Editing a minibinder against a thioredoxin-dependent peroxiredoxin

Target peroxiredoxin: MPCKKKSTKKEEPWKAPEFCLPDSEGNTHCLKDYLKKGWVVLYFYPKANTSGCTKEAIGFTQLKDEFEKLGATIIGVSPDKPEKIKKFIEDHDLKILLLSDTEKEVLKEYGAWGKKKNYGREYEGVIRSTFIISPDGMVVKSWKNVKVKGHMEKVLETLKKLVEEYEG

Starting 80-residue binder: QSLKERLKIKHEKLKNKLKAMYEYYKNLPKLKEELKEKLEIIKKEIKELREEAVKVDDEEIMELRRELFYYFVMFRKLLN

Folding the sequences together gives this model.
């Protein structure tokens, strides 16, 4: 659970790096096109069809209508190939947009790729992260090293406050 | 003037107003009532500009939108 010391209200907005990535069917999606529609909740997860990644995607799917009421699109990104993402979607009836970043360029631009440890050994991998991006292309809230339990609900609650604060 | 040119002028004018207000109020954060009134006017102006700006797919306008939003967020934080 994110700590609220150093208040999240003090995070300075920063430019959301632009990207265009393929979905499970190979169709290209660009961040700018979704920002024309409203807010974007962009999250990065390590690997399709693993326990935490599945719970996270199901949780966002279950809350999709609540996010849409706020004018937000949920976008998930992983380094998985489109075929693995397609199976992930089908296996769990996921209703959110999932995009493939096999080159890890978008992951790196958002700081969602870095050093991790597994049983004392260092390796590089995805740092589970979530970003709230305003329609004007600015990241206004970020979470890094996310623990999945309760996270998707916290993102929704935070977005409600941000929309009220900046648009309401 | 074209829609793009009018949008550029409106964004620059509001950005400059916000920048000046931020510099003035950052050392005087206790003027709550005055700040609240100005923020509500600015919030409405930003919303109206955004609704127009999405009709123009232009990176220069998008950069102005980012700058304007940045100063709005920073100015709003003075209320905390």
């Amino acid at each position: 659970m994110p700590c609220k010391k150093k208040s999240t209200k003090k995070e300075e907005p920063w430019k959301a790096p632009e990207f265009c990535l393929p979905d499970s069917e190979g169709n290209t999606h660009c961040l700018k096109d979704y920002l024309k529609k409203g807010w974007v909740v962009l999250y990065f997860y390590p690997k399709a069809n693993t326990s935490g990644c599945t719970k996270e995607a199901i949780g966002f799917t279950q809350l999709k209508d609540e996010f849409e009421k706020l004018g937000a699109t949920i976008i998930g990104v992983s380094p998985d190939k489109p075929e693995k993402i397609k199976k992930f979607i089908e296996d769990h009836d996921l209703k959110i947009l999932l995009l493939s970043d096999t080159e890890k360029e978008v992951l790196k631009e958002y700081g969602a790729w870095g050093k991790k440890k597994n049983y004392g050994r260092e390796y590089e991998g995805v740092i589970r992260s979530t970003f709230i991006i305003s329609p004007d292309g600015m990241v206004v809230k970020s979470w890094k090293n996310v623990k999945v339990k309760g996270h998707m609900e916290k993102v929704l609650e935070t977005l409600k406050k941000l929309v009220e604060e900046y648009e309401g | 003037q074209s829609l793009k040119e009018r949008l550029k002028i409106k964004h620059e004018k509001l950005k400059n107003k916000l920048k000046a207000m931020y510099e003035y109020y950052k050392n005087l954060p206790k003027l709550k009532e005055e700040l609240k009134e100005k923020l509500e006017i600015i919030k409405k102006e930003i919303k109206e500009l955004r609704e127009e700006a999405v009709k123009v797919d232009d990176e220069e306008i998008m950069e102005l939108r980012r700058e304007l939003f940045y100063y709005f967020v920073m100015f709003r934080k003075l209320l905390n």

The site on the target combined an N-terminal loop (K10 to K15), a helix bearing K36, the strands and turn from S134 to V140, and the C-terminal helix around Y166. The binder met it mostly through helix 3, with help from helix 2 and the loop between them. Nothing here was measured: all structures and binding effects were computational predictions. Each design was built on the best one so far, the reference, and compared with it.

1. K43R in binder helix 2, together with K77A in helix 3, strongly disfavored predicted binding. K43 had rested against target Y166 and E167, while K77 had lain along target K10 and hydrogen-bonded to the E11 backbone. The variant could not be placed reliably. Alanine cannot make that side-chain bond, but the edits' effects could not be separated, and both were dropped.

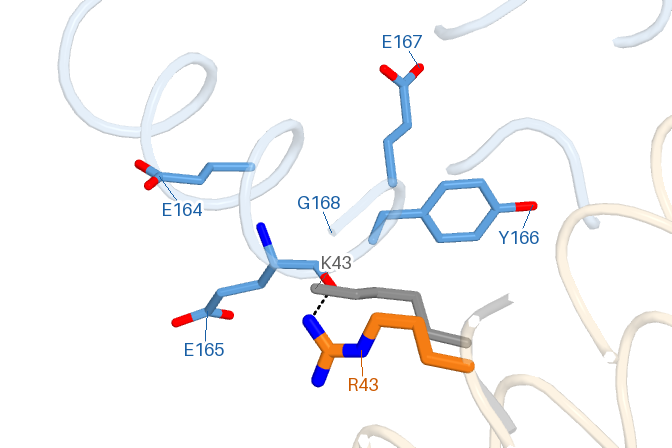
K43R near target E165, Y166 and E167, with the old side chain gray, the new one orange and target residues blue. Each close-up shows one of several predicted models, with close polar atoms joined by dashes; the text goes by what most predictions agree on, which may be fewer bonds.

2. When introduced alone, K77R improved predicted binding. Arginine kept the contact with target K10 and the bond to the E11 backbone, while binder R76 lost its salt bridge to target E165. The contacts did not explain the gain, though arginine's longer reach and extra hydrogen-bond donors may have suited the loop backbone. This became the reference.

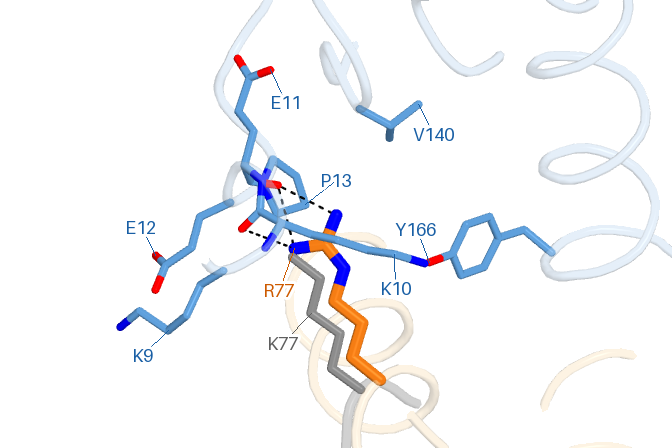
K77R beside target K10 and E11.

3. The F69W variant was predicted to bind far less strongly than the reference. Binder F69, in helix 3, had nestled among target S134, D136, M138, V140 and Y166. Tryptophan left no dependable model of the complex, perhaps because its larger ring did not fit this partly hydrophobic patch. F69 stayed.

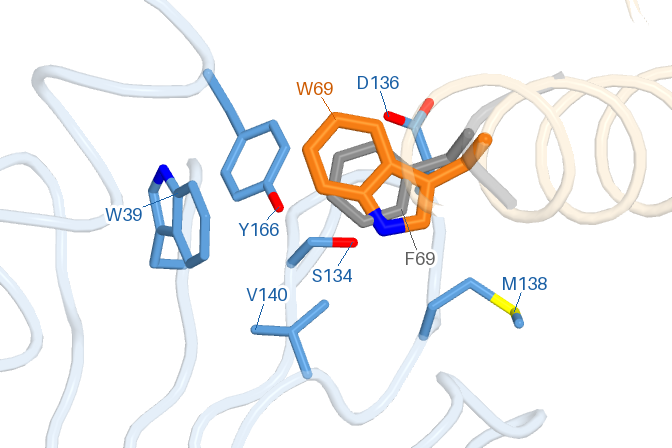
F69W among target S134, M138, V140 and Y166.

4. R66P with Y70Q, both in helix 3, heavily disfavored modelled binding. Binder R66 had leaned on target M138 and K15, despite sharing the latter's charge. Y70 had touched target P13 and M138 and hydrogen-bonded to E12. The variant's position was uncertain. Proline could have disrupted the helix and glutamine gave up the aromatic surface, so either might have been responsible. Neither was kept.

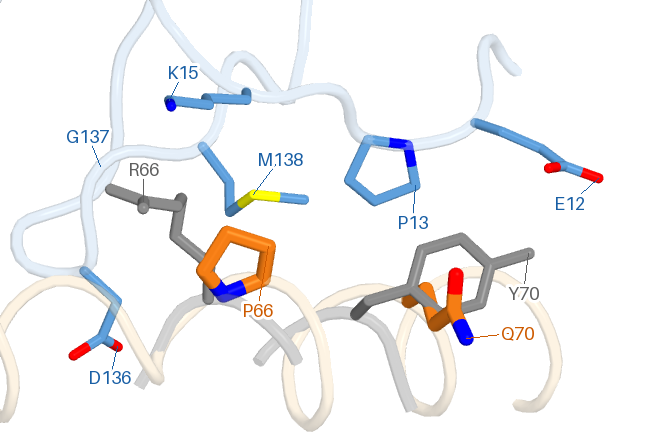
R66P and Y70Q, laid onto the earlier design's pose, near target E12, P13, K15 and M138.

5. Introducing E59D in helix 3 and N80Y at the binder's C-terminus impaired predicted binding. E59 had only grazed target K15, and the shorter aspartate made no lasting contact. Tyrosine merely brushed target K10, as asparagine had. Binder R76 regained its salt bridge to target E165, so the contacts offered little explanation. The reference stood.

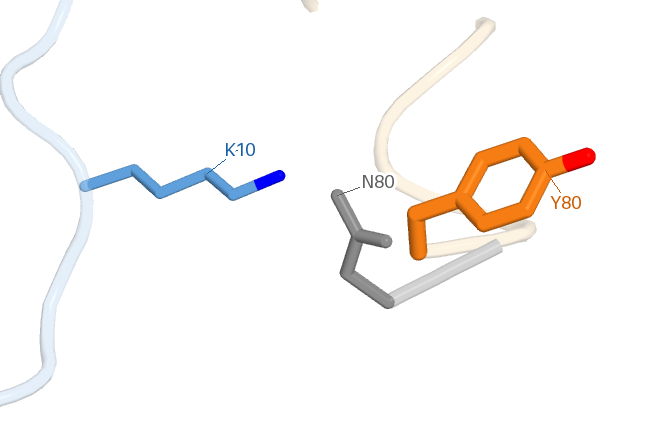
N80Y near target K10.

6. The R77I variant was expected to bind much more weakly than the reference. Isoleucine still touched target K10 but could not hydrogen-bond to the E11 backbone, a plausible cause of the drop. Binder R76 also left target Y166. New bonds to target E165, from binder K43 and R76, did not compensate, and R77 was retained.

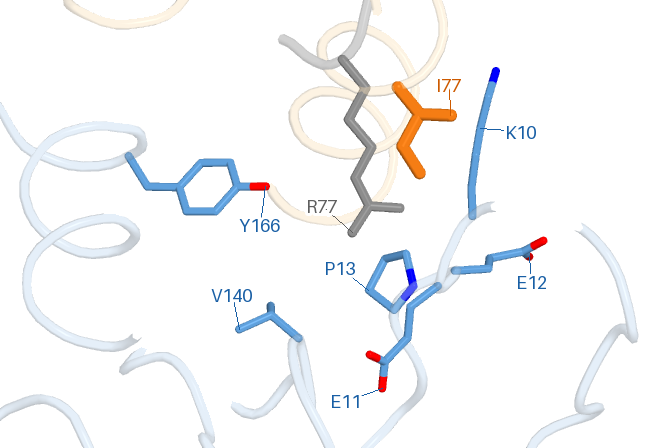
R77I beside target K10 and E11.

7. F69L with R77L, both in helix 3, strongly disfavored computed binding. No trustworthy arrangement of the complex emerged. Leucine offered less surface than F69 for the patch around target M138 and V140, and lacked R77's donors for the target E11 backbone. The second loss echoed design 6, so F69L could not be judged separately. Both were discarded.

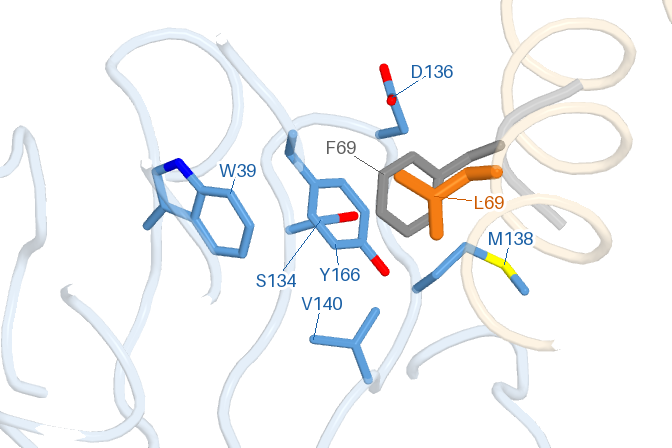
F69L near target M138, V140 and Y166.

8. When introduced into a binder loop, L28K improved predicted binding. Neither leucine nor lysine made a persistent contact with the target, so the interface gave no explanation. Lysine generally tolerates solvent better and may have suited the binder's own structure. This design became the reference, carrying K77R and L28K.

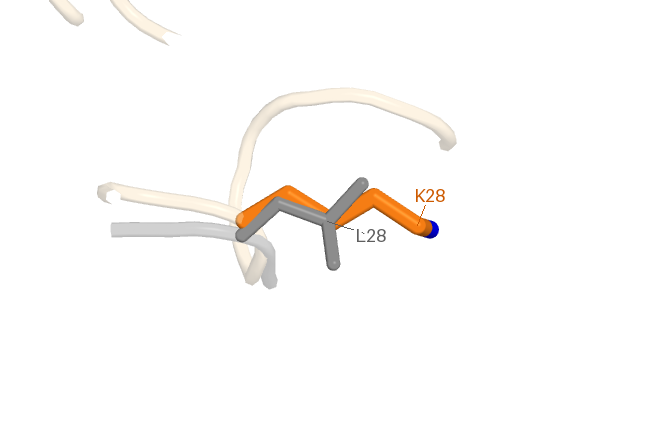
L28K, with no target residue close enough to draw.

9. The R65Y variant was predicted to bind far less strongly than the reference. From helix 3, binder R65 had lain against target D136, formed a salt bridge with it and hydrogen-bonded to the P135 backbone. With tyrosine, the binder found no convincing placement. A neutral ring probably could not replace arginine's combination of charge and hydrogen bonding at this turn. R65 stayed.

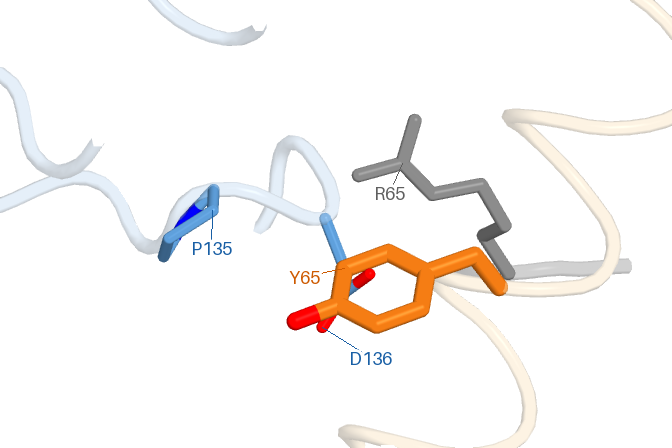
R65Y, laid onto the earlier design's pose, beside target P135 and D136.

10. H11N in binder helix 1, with L49I in helix 2, favored predicted binding. Neither position held onto the target before or after. Elsewhere, binder V54 came against target K36, while binder D57 lost a salt bridge to target K32, and binder R66 and F69 lost contact with target G137 and Y166, respectively. A subtle repositioning was possible, but neither edit could be credited alone. Both entered the reference.

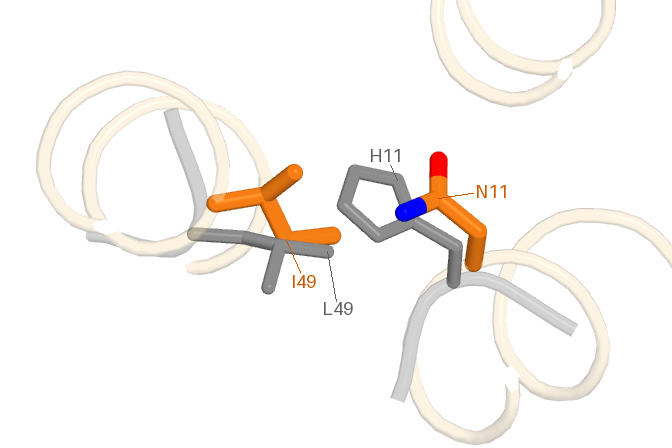
H11N and L49I, with no target residue close enough to draw.

11. Introducing R77V severely impaired predicted binding. Arginine had spanned target K10 and bonded to the E11 backbone, whereas the valine variant could not be positioned with confidence. Like isoleucine, valine is branched near the backbone and has no side-chain donor, supporting the idea that this position needed a long, polar residue. It was rejected.

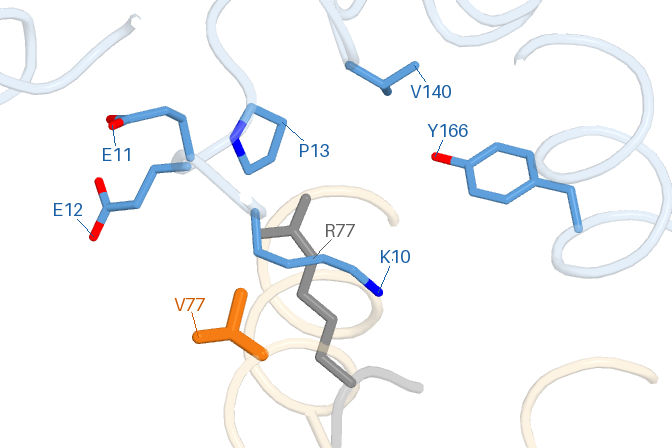
R77V near target K10 and E11.

12. The variant with D57N and Y70K was expected to bind much more weakly than the reference. Binder D57, in the loop before helix 3, had formed a salt bridge with target K36. Y70 had covered target E12 and P13 and hydrogen-bonded to E12. No reliable complex was obtained. Losing either the negative charge or the ring could have mattered, and neither edit was kept.

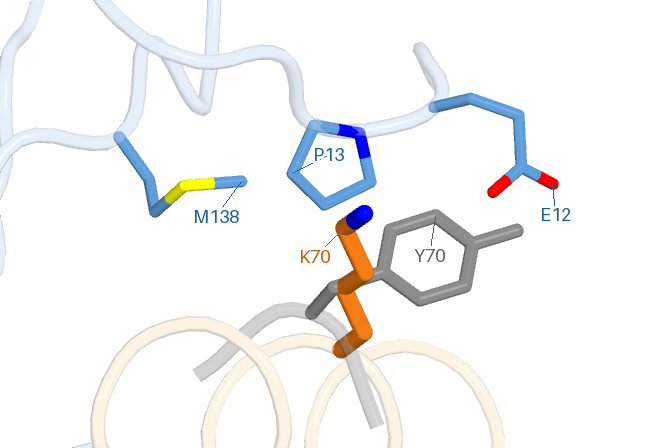
Y70K near target E12, P13 and M138.

13. N11H with R77K, restoring two starting residues, strongly disfavored modelled binding. Binder position 11 remained off the interface, while lysine only skimmed target K10 and E11, without the backbone bond. Binder Y70 lost its bond to target E12 and binder R50 its packing against target D136, although binder F69 regained target Y166. Together with design 2, this suggested that positive charge alone was insufficient at 77, but N11H may have contributed. The reference stood.

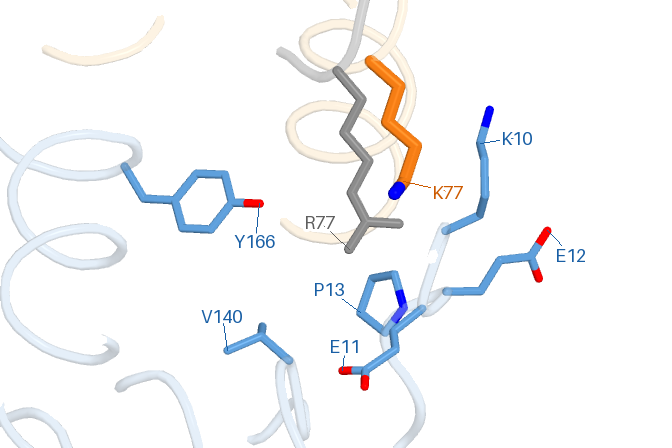
R77K beside target K10, E11 and E12.

14. When introduced together into helix 3, R65E and R66H greatly impaired predicted binding. Binder R65's bonds to target P135 and D136, and R66's contacts with target K15 and M138, gave way to an uncertain placement. Glutamate would be expected to repel D136, consistent with design 9, though histidine's share was unknown. Both arginines stayed.

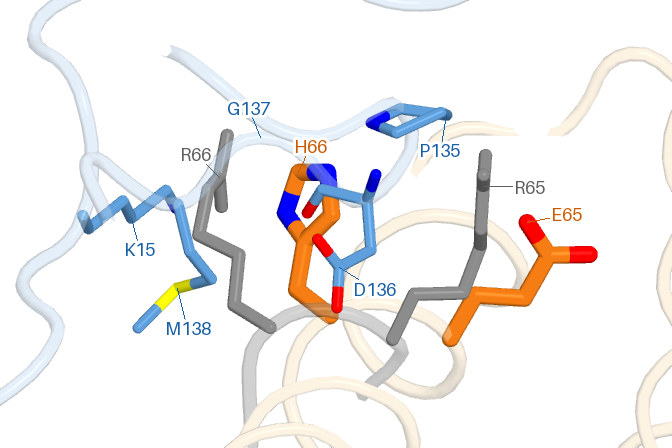
R65E and R66H near target K15, P135, D136 and M138.

15. The E59D variant was predicted to bind about as strongly as the reference. Binder position 59 lost its marginal contact with target K15, while binder E63 gained a salt bridge to that lysine. This pointed to N80Y as the likelier problem in design 5, although the reference had changed since then. E59D was not adopted.

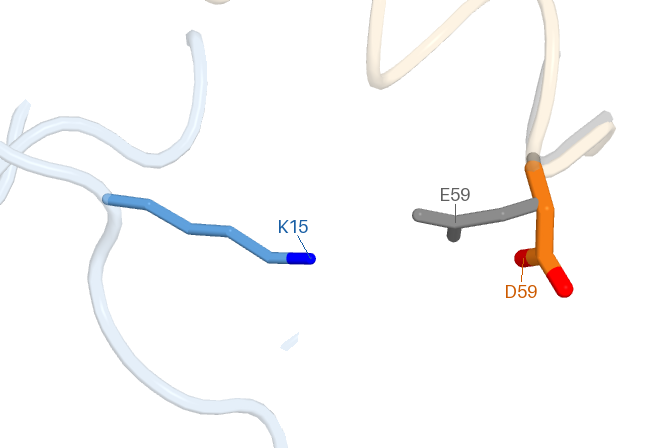
E59D near target K15.

The best overall was design 10, carrying H11N, L28K, L49I and K77R. Its interface was modelled with confidence, and its predicted binding was far better than the starting binder's.

Final sequence: QSLKERLKIKNEKLKNKLKAMYEYYKNKPKLKEELKEKLEIIKKEIKEIREEAVKVDDEEIMELRRELFYYFVMFRRLLN

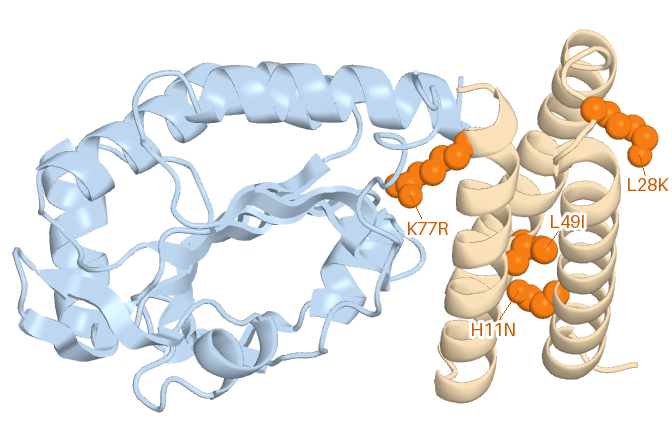
The final complex, with the target pale blue, the binder pale orange and side chains that differ from the start as orange spheres.

For this target, the predictions favored a helix with a hydrophobic middle and polar anchors on either side. The clearest preferences were binder R65 for target D136 and the P135 backbone, F69 for the patch around target M138 and V140, and R77 for target K10 and the E11 backbone. Binder Y70, F72, V73 and R76 extended the interface across target P13 and Y166. Binder R50 paired with target D136 and E167, D57 with target K36, and K43 with the target E165 backbone, though none of these supporting positions was tested alone. Edits away from the interface also helped, for unclear reasons. The predictions argued against tryptophan at 69, replacing arginine at 65, and branched hydrophobic residues at 77, and, on weaker evidence from paired edits, against proline within helix 3 or losing the ring at 70.